Reshaping a minibinder against a ribonuclease P protein

The starting design was a 69-residue minibinder that lay against the protein component of ribonuclease P from an unclassified Treponema. All structures and outcomes described here were computed, not measured.

Target sequence: MSFRFRKCERLKDKKEIQRLFKEGKKCSCEGAKLFFQGNHLSHNRVVFTCARNYGNAVQRNYSRRLSREAYRLMKHQLFSGYDIVVLIYPGKDEFQERLKQLQVLFKKAGLLRRTE

Starting binder sequence: EDEDEFSFFSAREREAFLEAYLRARANGMSISEFMDAVWDVFAEDLDEDDVIAIQAEGWELLREFEAAQ

Co-folded model of the target and the binder:
């Protein structure tokens, strides 16, 4: 099982992203939002963003890398076939907290696989 | 004043964004056409990840505004 975040797993197309915001679903937890929609592919595509008031560019880049690292550890627990945007608001840039935020968001969205 | 210097939507920014949206709608633009133009404007000065964050916040604001009408 690969923990790598491959280029094909990055949501990057302008029109697909705008369609997701127009037609997709969202859910929230403390300090984060998730926007998602089915994509008819065999894999998920994701992008990690931060609110502009998150701090300077260095802090935002660090936060996005932290989110990608947490995602790599848990992405095998997700159903496939979704386009996803994660938006992080100002808070503590700590790996375990970020991992918890993602787990809460994906659970609320119904994207976590059941073990049954 | 440096509160959320380029935070997506301070109170002033929300007002300006909504005003621009309403003008665009009066000129026949759809919400999708307006947000496409917003993307292009911000892409001139901002990295793609920041543009995507603005898109998320802008779409959310406009959908909430429209739902409240």
């Amino acid at each position: 099982m690969s923990f790598r975040f491959r280029k094909c797993e990055r949501l990057k197309d302008k029109k697909e992203i705008q369609r997701l915001f127009k037609e997709g679903k969202k859910c929230s937890c403390e300090g984060a939002k998730l926007f998602f929609q089915g994509n008819h592919l065999s894999h998920n595509r994701v992008v990690f963003t931060c609110a502009r008031n998150y701090g300077n560019a260095v802090q935002r880049n660090y936060s996005r890398r932290l989110s990608r690292e947490a995602y790599r550890l848990m992405k095998h627990q997700l159903f496939s076939g979704y386009d996803i945007v994660v938006l992080i608001y100002p808070g503590k840039d700590e790996f375990q907290e970020r991992l918890k935020q993602l787990q809460v968001l994906f659970k609320k969205a119904g994207l976590l696989r059941r073990t049954e | 004043e440096d509160e959320d210097e380029f935070s997506f939507f301070s109170a002033r920014e929300r007002e300006a964004f909504l005003e621009a949206y309403l003008r665009a709608r009066a000129n026949g633009m759809s919400i999708s056409e307006f947000m496409d133009a917003v993307w292009d404007v911000f892409a001139e000065d901002l990295d793609e990840d920041d543009v995507i964050a603005i898109q998320a916040e802008g779409w959310e604001l406009l959908r909430e505004f429209e739902a409240a009408q």

The binder's second and third helices made most of the contact. Its Trp39, Ile52, Ala56 and Trp59 covered a patch around the target's Ile17 and Phe21, while its acidic side chains paired with surrounding lysines and arginines. Each step swapped binder residues in the best design so far, which changed only when a variant surpassed it.

The first step was p.Leu46Glu/p.Ile52Leu. Leu46 had no lasting target contact, while Ile52 rested against the target's Ile17, Phe21, Val47 and Thr49. The swaps left the binder a much weaker one in the prediction. Glu46 found no partner, and Leu52 lost touch with Phe21. Leucine's different branching may have fitted the patch poorly, though neither swap was tried alone.

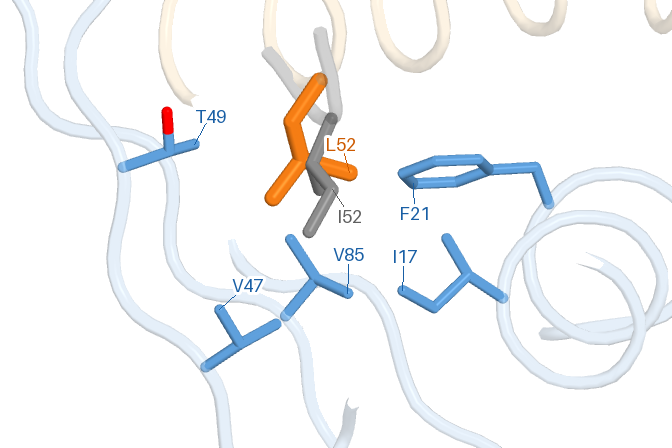
p.Ile52Leu near target Ile17, Phe21, Val47 and Thr49, with the old side chain gray, the new one orange and target residues blue. Dashes in these pictures mark polar contacts in a single prediction; the text follows the consensus of the predictions, so the two can differ.

Next, p.Glu48Arg replaced a glutamate that only grazed the target's Lys12. Predicted binding stayed put. Arg48 hydrogen-bonded to the Lys12 backbone, but the binder's Asp49 lost its salt bridge to target Arg10, perhaps cancelling the gain.

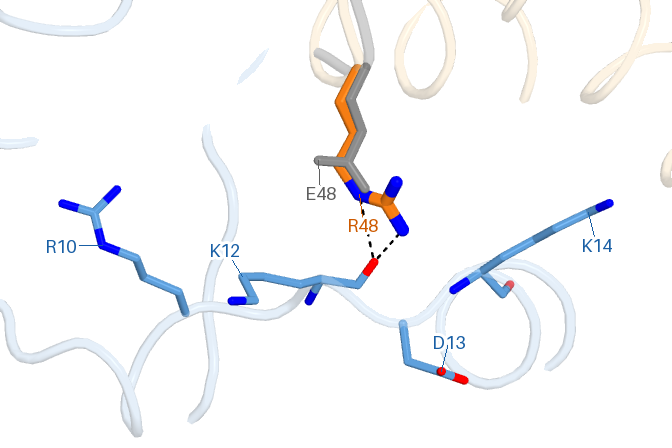
p.Glu48Arg beside target Arg10 and Lys12.

In p.Ser32Asp/p.Glu48Arg, the same swap was joined by one at Ser32, which had hydrogen-bonded to the target's Lys22. The modeled pair appeared to enhance binding and was carried forward. Asp32 formed a salt bridge with Lys22, while Arg48 behaved as before. Since p.Glu48Arg alone had been neutral, the new charge pair was the likely source of the gain.

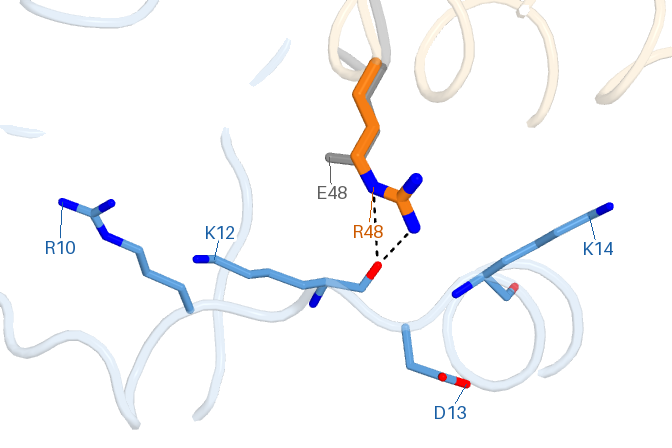
p.Glu48Arg near target Lys12, Asp13 and Lys14.

The swap p.Trp59Glu replaced a ring that lay against the target's Phe21 and Lys22. Versus the best design so far, it was predicted to bind far worse. No reliable complex emerged. A carboxylate probably could not replace tryptophan's broad nonpolar face, even with a lysine nearby.

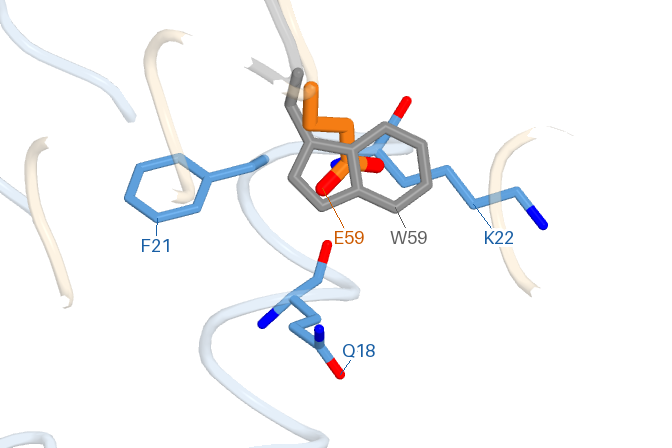
p.Trp59Glu overlaid on the earlier pose, near target Phe21 and Lys22.

With p.Asp50Gln/p.Trp59Lys, that tryptophan changed along with an aspartate that had formed salt bridges to the target's Arg60 and Arg64. The prediction placed the pair far below the best design so far, and its position on the target was uncertain. Losing either the ring or the acid could have been responsible.

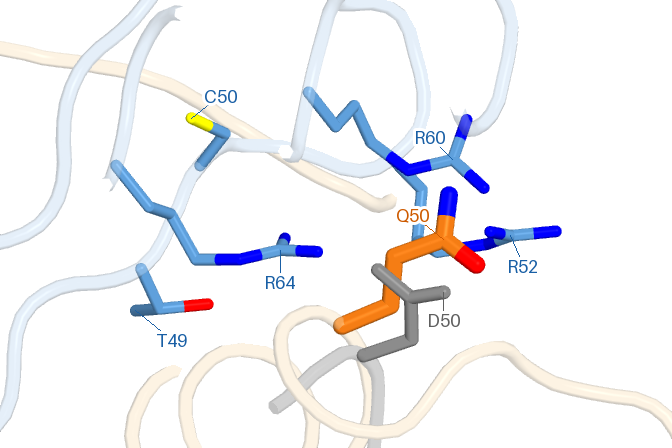
p.Asp50Gln overlaid on the earlier pose, near target Arg60 and Arg64.

Then p.Trp59Thr put a small, branched residue in place of the ring on target Phe21 and Lys22. It left a far weaker predicted binder, with no dependable placement. Threonine was presumably too short to cover the same surface.

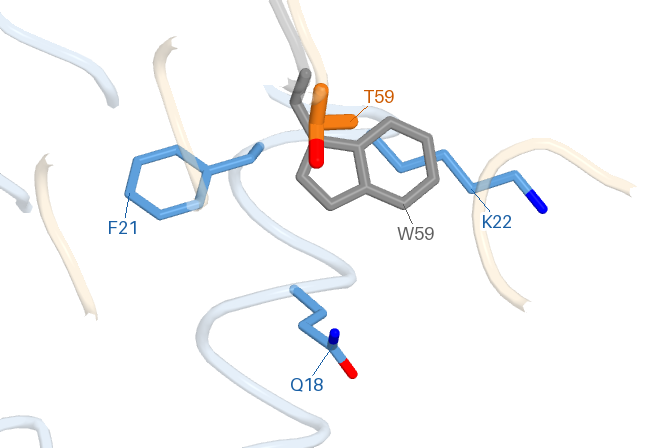
p.Trp59Thr overlaid on the earlier pose, near target Gln18, Phe21 and Lys22.

The step p.Glu5Pro/p.Trp59Thr repeated that swap and also changed a loop glutamate with no steady partner on the target. Computed binding went down. This time a complex could be modeled, and Thr59 only brushed target Phe21, consistent with lost packing. Pro5 made no lasting contact, so the contacts did not explain the milder drop.

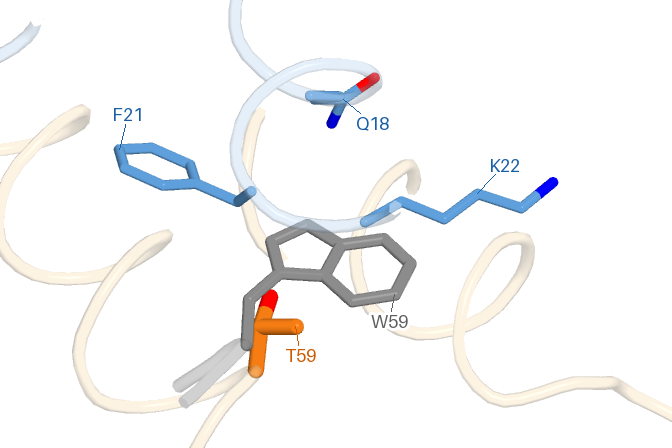
p.Trp59Thr beside target Phe21 and Lys22.

In p.Gln55Phe/p.Trp59Ala, Trp59 changed together with Gln55, which had hydrogen-bonded to the target's Gln18 and touched its Phe21. The modeled swaps appeared to impair binding severely, and no trustworthy arrangement was found. A ring at position 55 evidently did not make up for removing the one at 59.

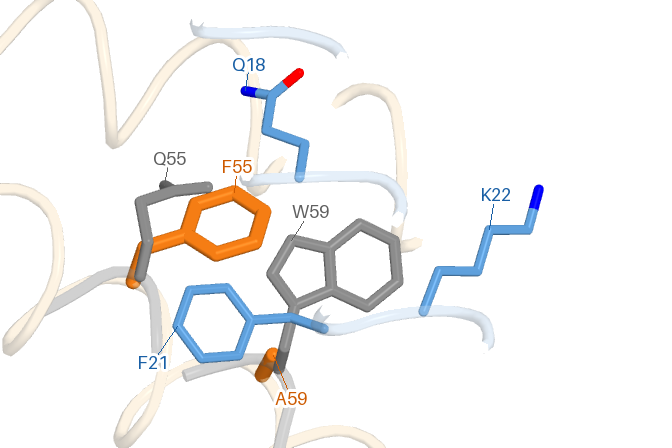
p.Gln55Phe/p.Trp59Ala near target Gln18, Phe21 and Lys22.

The next step was p.Trp39Glu/p.Glu60Tyr. Trp39 had covered the target's Lys14, Ile17 and Gln18, and Glu60 had paired with its Lys26 and Lys33. The variant was predicted to bind worse than the best design so far. Glu39 gained a salt bridge to Lys14 and a hydrogen bond to Gln18 but left Ile17, while Tyr60 lay against both lysines and target Phe35. Trading nonpolar cover for charge at one site, and the reverse at the other, may have cost at either.

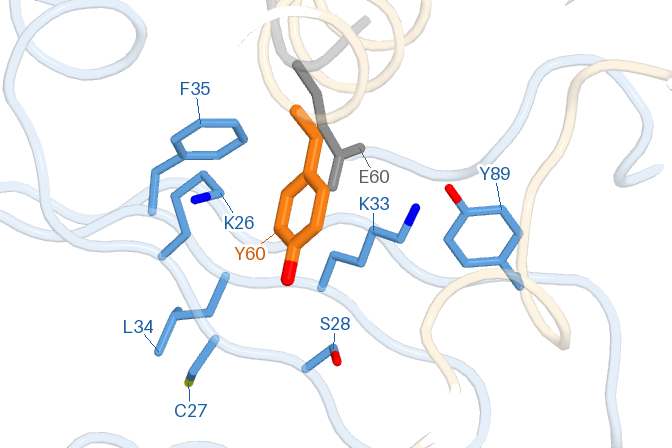
p.Glu60Tyr among target Lys26, Lys33 and Phe35.

The pair p.Phe6Asp/p.Gln55Val changed a loop phenylalanine without a stable target contact and the glutamine beside target Gln18 and Phe21. It came out above the best design so far in the prediction, and both swaps were kept. Asp6 touched the target's Tyr89 and made backbone hydrogen bonds with that residue and Lys33. Val55 stayed against Phe21, and the binder's Trp59 now hydrogen-bonded to Gln18. An anchored loop or a more nonpolar neighbor for Phe21 could each have helped.

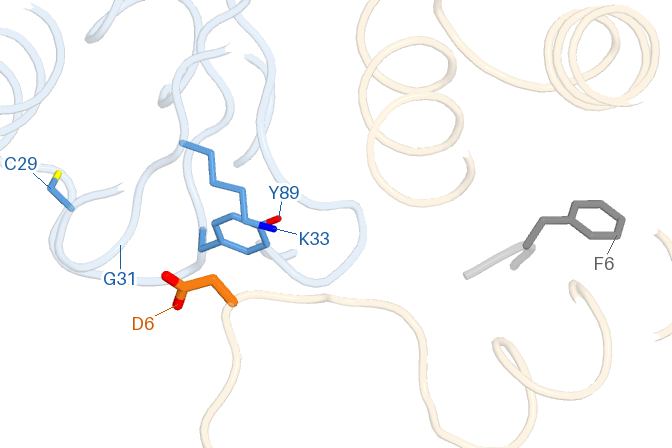
p.Phe6Asp near target Lys33 and Tyr89, with the old binder overlaid on the new pose.

In p.Ala53Glu/p.Glu60Lys, the old alanine had touched the target's Thr49, and the old glutamate had reached its Lys26, Lys33 and Phe35. The swaps left the binder much weaker by prediction. Glu53 met target Ala51 and hydrogen-bonded to the Arg52 backbone, while Lys60 sat near the like-charged Lys26. The binder's Asp50 also lost its salt bridge to target Arg60. Repulsion between the lysines was plausible, but this step could not separate the swaps.

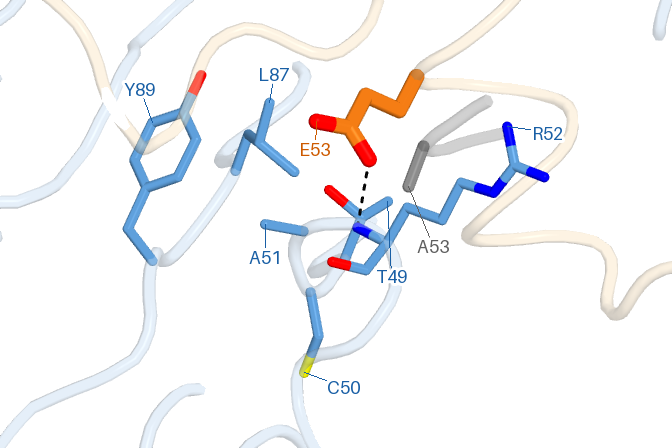
p.Ala53Glu near target Thr49, Ala51 and Arg52.

Then p.Ala53Glu was tried alone, again replacing the methyl group against target Thr49. Predicted binding went down sharply. Glu53 lay against the target's Ala51 and Leu87 without a salt bridge, suggesting a penalty for sheltering an unpaired charge. This swap could thus have accounted for the previous loss by itself.

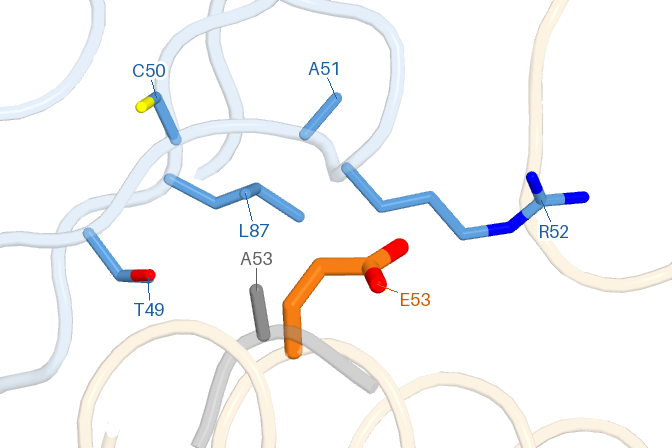
p.Ala53Glu beside target Ala51 and Leu87.

The swap p.Asp49Ala removed a side chain that formed a salt bridge with the target's Arg64, at a position whose backbone bonded to target Thr49. In the model it appeared to leave binding unaffected, and it was not kept. Ala49 still touched Arg64, and the binder's Ile52 gained contact with Thr49. The salt bridge seemed dispensable.

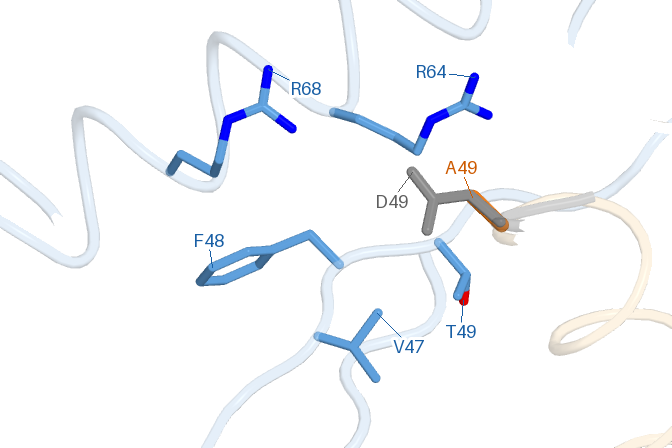
p.Asp49Ala near target Thr49 and Arg64.

Next came p.Asp6Tyr, at the loop position bonded through its backbone to target Lys33 and Tyr89. It was predicted to bind better and became the best design so far. Tyr6 kept the Lys33 bond, spread over the target's Glu30, Gly31 and Tyr89, and hydrogen-bonded to the Gly31 backbone. A ring with a polar tip probably suited this edge, and the aspartate's charge had evidently not been needed.

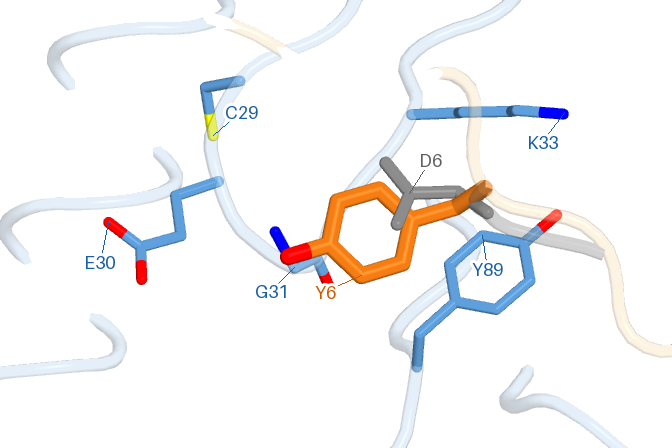
p.Asp6Tyr beside target Glu30, Gly31, Lys33 and Tyr89.

With p.Ala53Gln, the alanine now lightly touching target Thr49, Cys50 and Leu87 was replaced. The prediction placed it above the best design so far, and it was retained. Gln53 lay against the target's Ala51 and Leu87 and hydrogen-bonded to its Arg52 backbone. The binder shifted, its Ser7 making a backbone bond with Arg52 and its Tyr6 trading target Glu30 and Gly31 for Pro90. Glutamine is about the size of glutamate, so the contrast suggested that this site welcomed length but not negative charge.

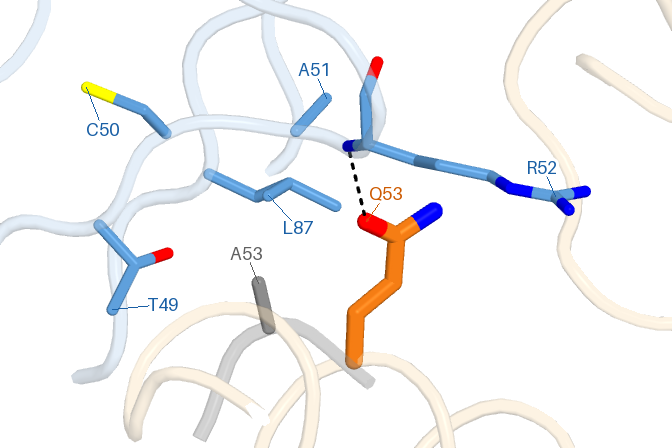
p.Ala53Gln near target Ala51, Arg52 and Leu87.

The swap p.Asp49Tyr replaced an aspartate that now touched the target's Thr49, bonded to its Cys50 backbone and paired with its Arg64. It left a far weaker binder in the model. Tyr49 contacted target Val47, Thr49 and Arg64, while the binder's Ile52 lost Thr49. Because alanine had been tolerated earlier, bulk was a likelier cause than lost charge.

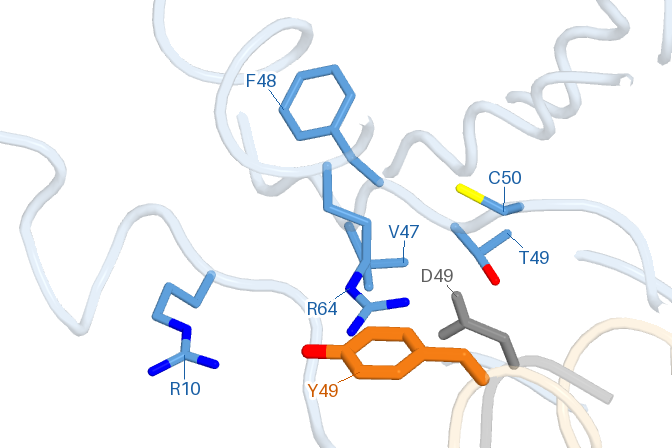
p.Asp49Tyr among target Val47, Thr49 and Arg64.

In p.Trp39Asp/p.Arg63Trp, the ring over target Lys14, Ile17 and Gln18 changed along with an arginine that hydrogen-bonded to the target backbone at Phe21, Lys22 and Gly24. Computed binding fell steeply, and the complex could not be modeled with confidence. Aspartate could hardly cover Ile17, and tryptophan lacks arginine's fan of hydrogen-bond donors, so either swap might have hurt.

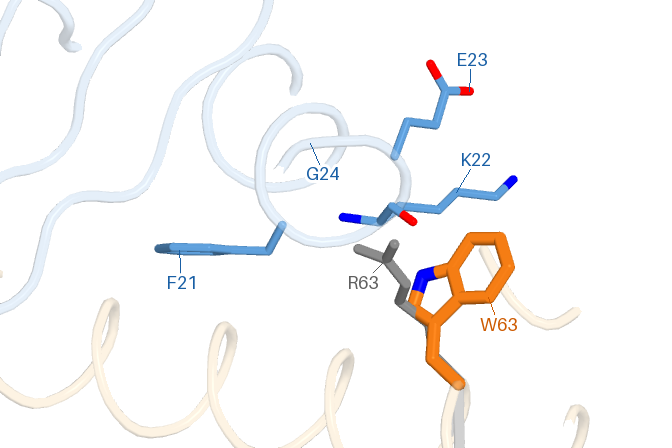
p.Arg63Trp overlaid on the earlier pose, near target Phe21, Lys22, Glu23 and Gly24.

The step p.Asp36Ser/p.Phe65Tyr changed a salt-bridge partner of the target's Lys14 and a phenylalanine with no regular target contact. Modeled binding appeared essentially unchanged, so neither was adopted. Ser36 hydrogen-bonded to Lys14, and Tyr65 remained unengaged. The binder's Asp40 also paired with that lysine, which may have made Asp36 replaceable.

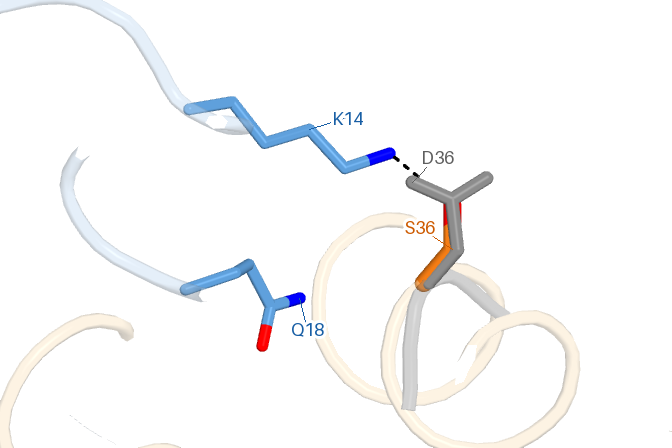
p.Asp36Ser near target Lys14 and Gln18.

The swap p.Val55Lys replaced the valine resting on target Phe21. Versus the best design so far, it was predicted to bind far worse, with no convincing placement. Glutamine and valine had both been accommodated here, so a positive charge beside the nonpolar patch, on an already basic surface, was the likely problem.

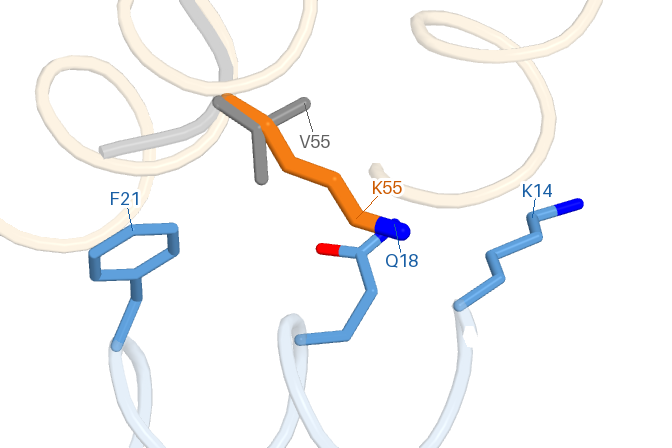
p.Val55Lys overlaid on the earlier pose, near target Lys14, Gln18 and Phe21.

The best design overall carried p.Phe6Tyr/p.Ser32Asp/p.Glu48Arg/p.Ala53Gln/p.Gln55Val. It was predicted to bind far better than the starting design, with a confidently modeled interface.

Final binder sequence: EDEDEYSFFSAREREAFLEAYLRARANGMSIDEFMDAVWDVFAEDLDRDDVIQIVAEGWELLREFEAAQ

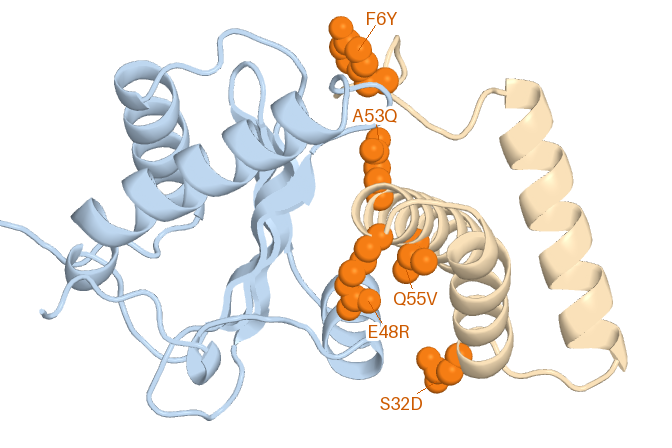
The final complex, with the target pale blue, the binder pale orange and side chains that differ from the start as orange spheres.

The predictions favored a binder that kept the target's Ile17 and Phe21 covered with Trp39, Ile52, Val55, Ala56 and Trp59. Every variant lacking Trp59 fared worse, while the evidence for Trp39 and Ile52 came only from paired swaps. Around this core, the models favored tyrosine at binder position 6 against target Tyr89, neutral glutamine at 53 reaching the target's Arg52 backbone, and aspartate at 32 facing target Lys22. Keeping the binder's Glu60 by target Lys26 and its Arg63 against the target backbone looked prudent, although neither was changed alone.

Not every salt bridge mattered, since alanine at binder position 49 and serine at 36 appeared tolerable. The predictions argued against small or charged replacements for Trp59, a bulky ring at 49, a positive charge at 55 and, despite the target's many basic residues, a negative charge at 53.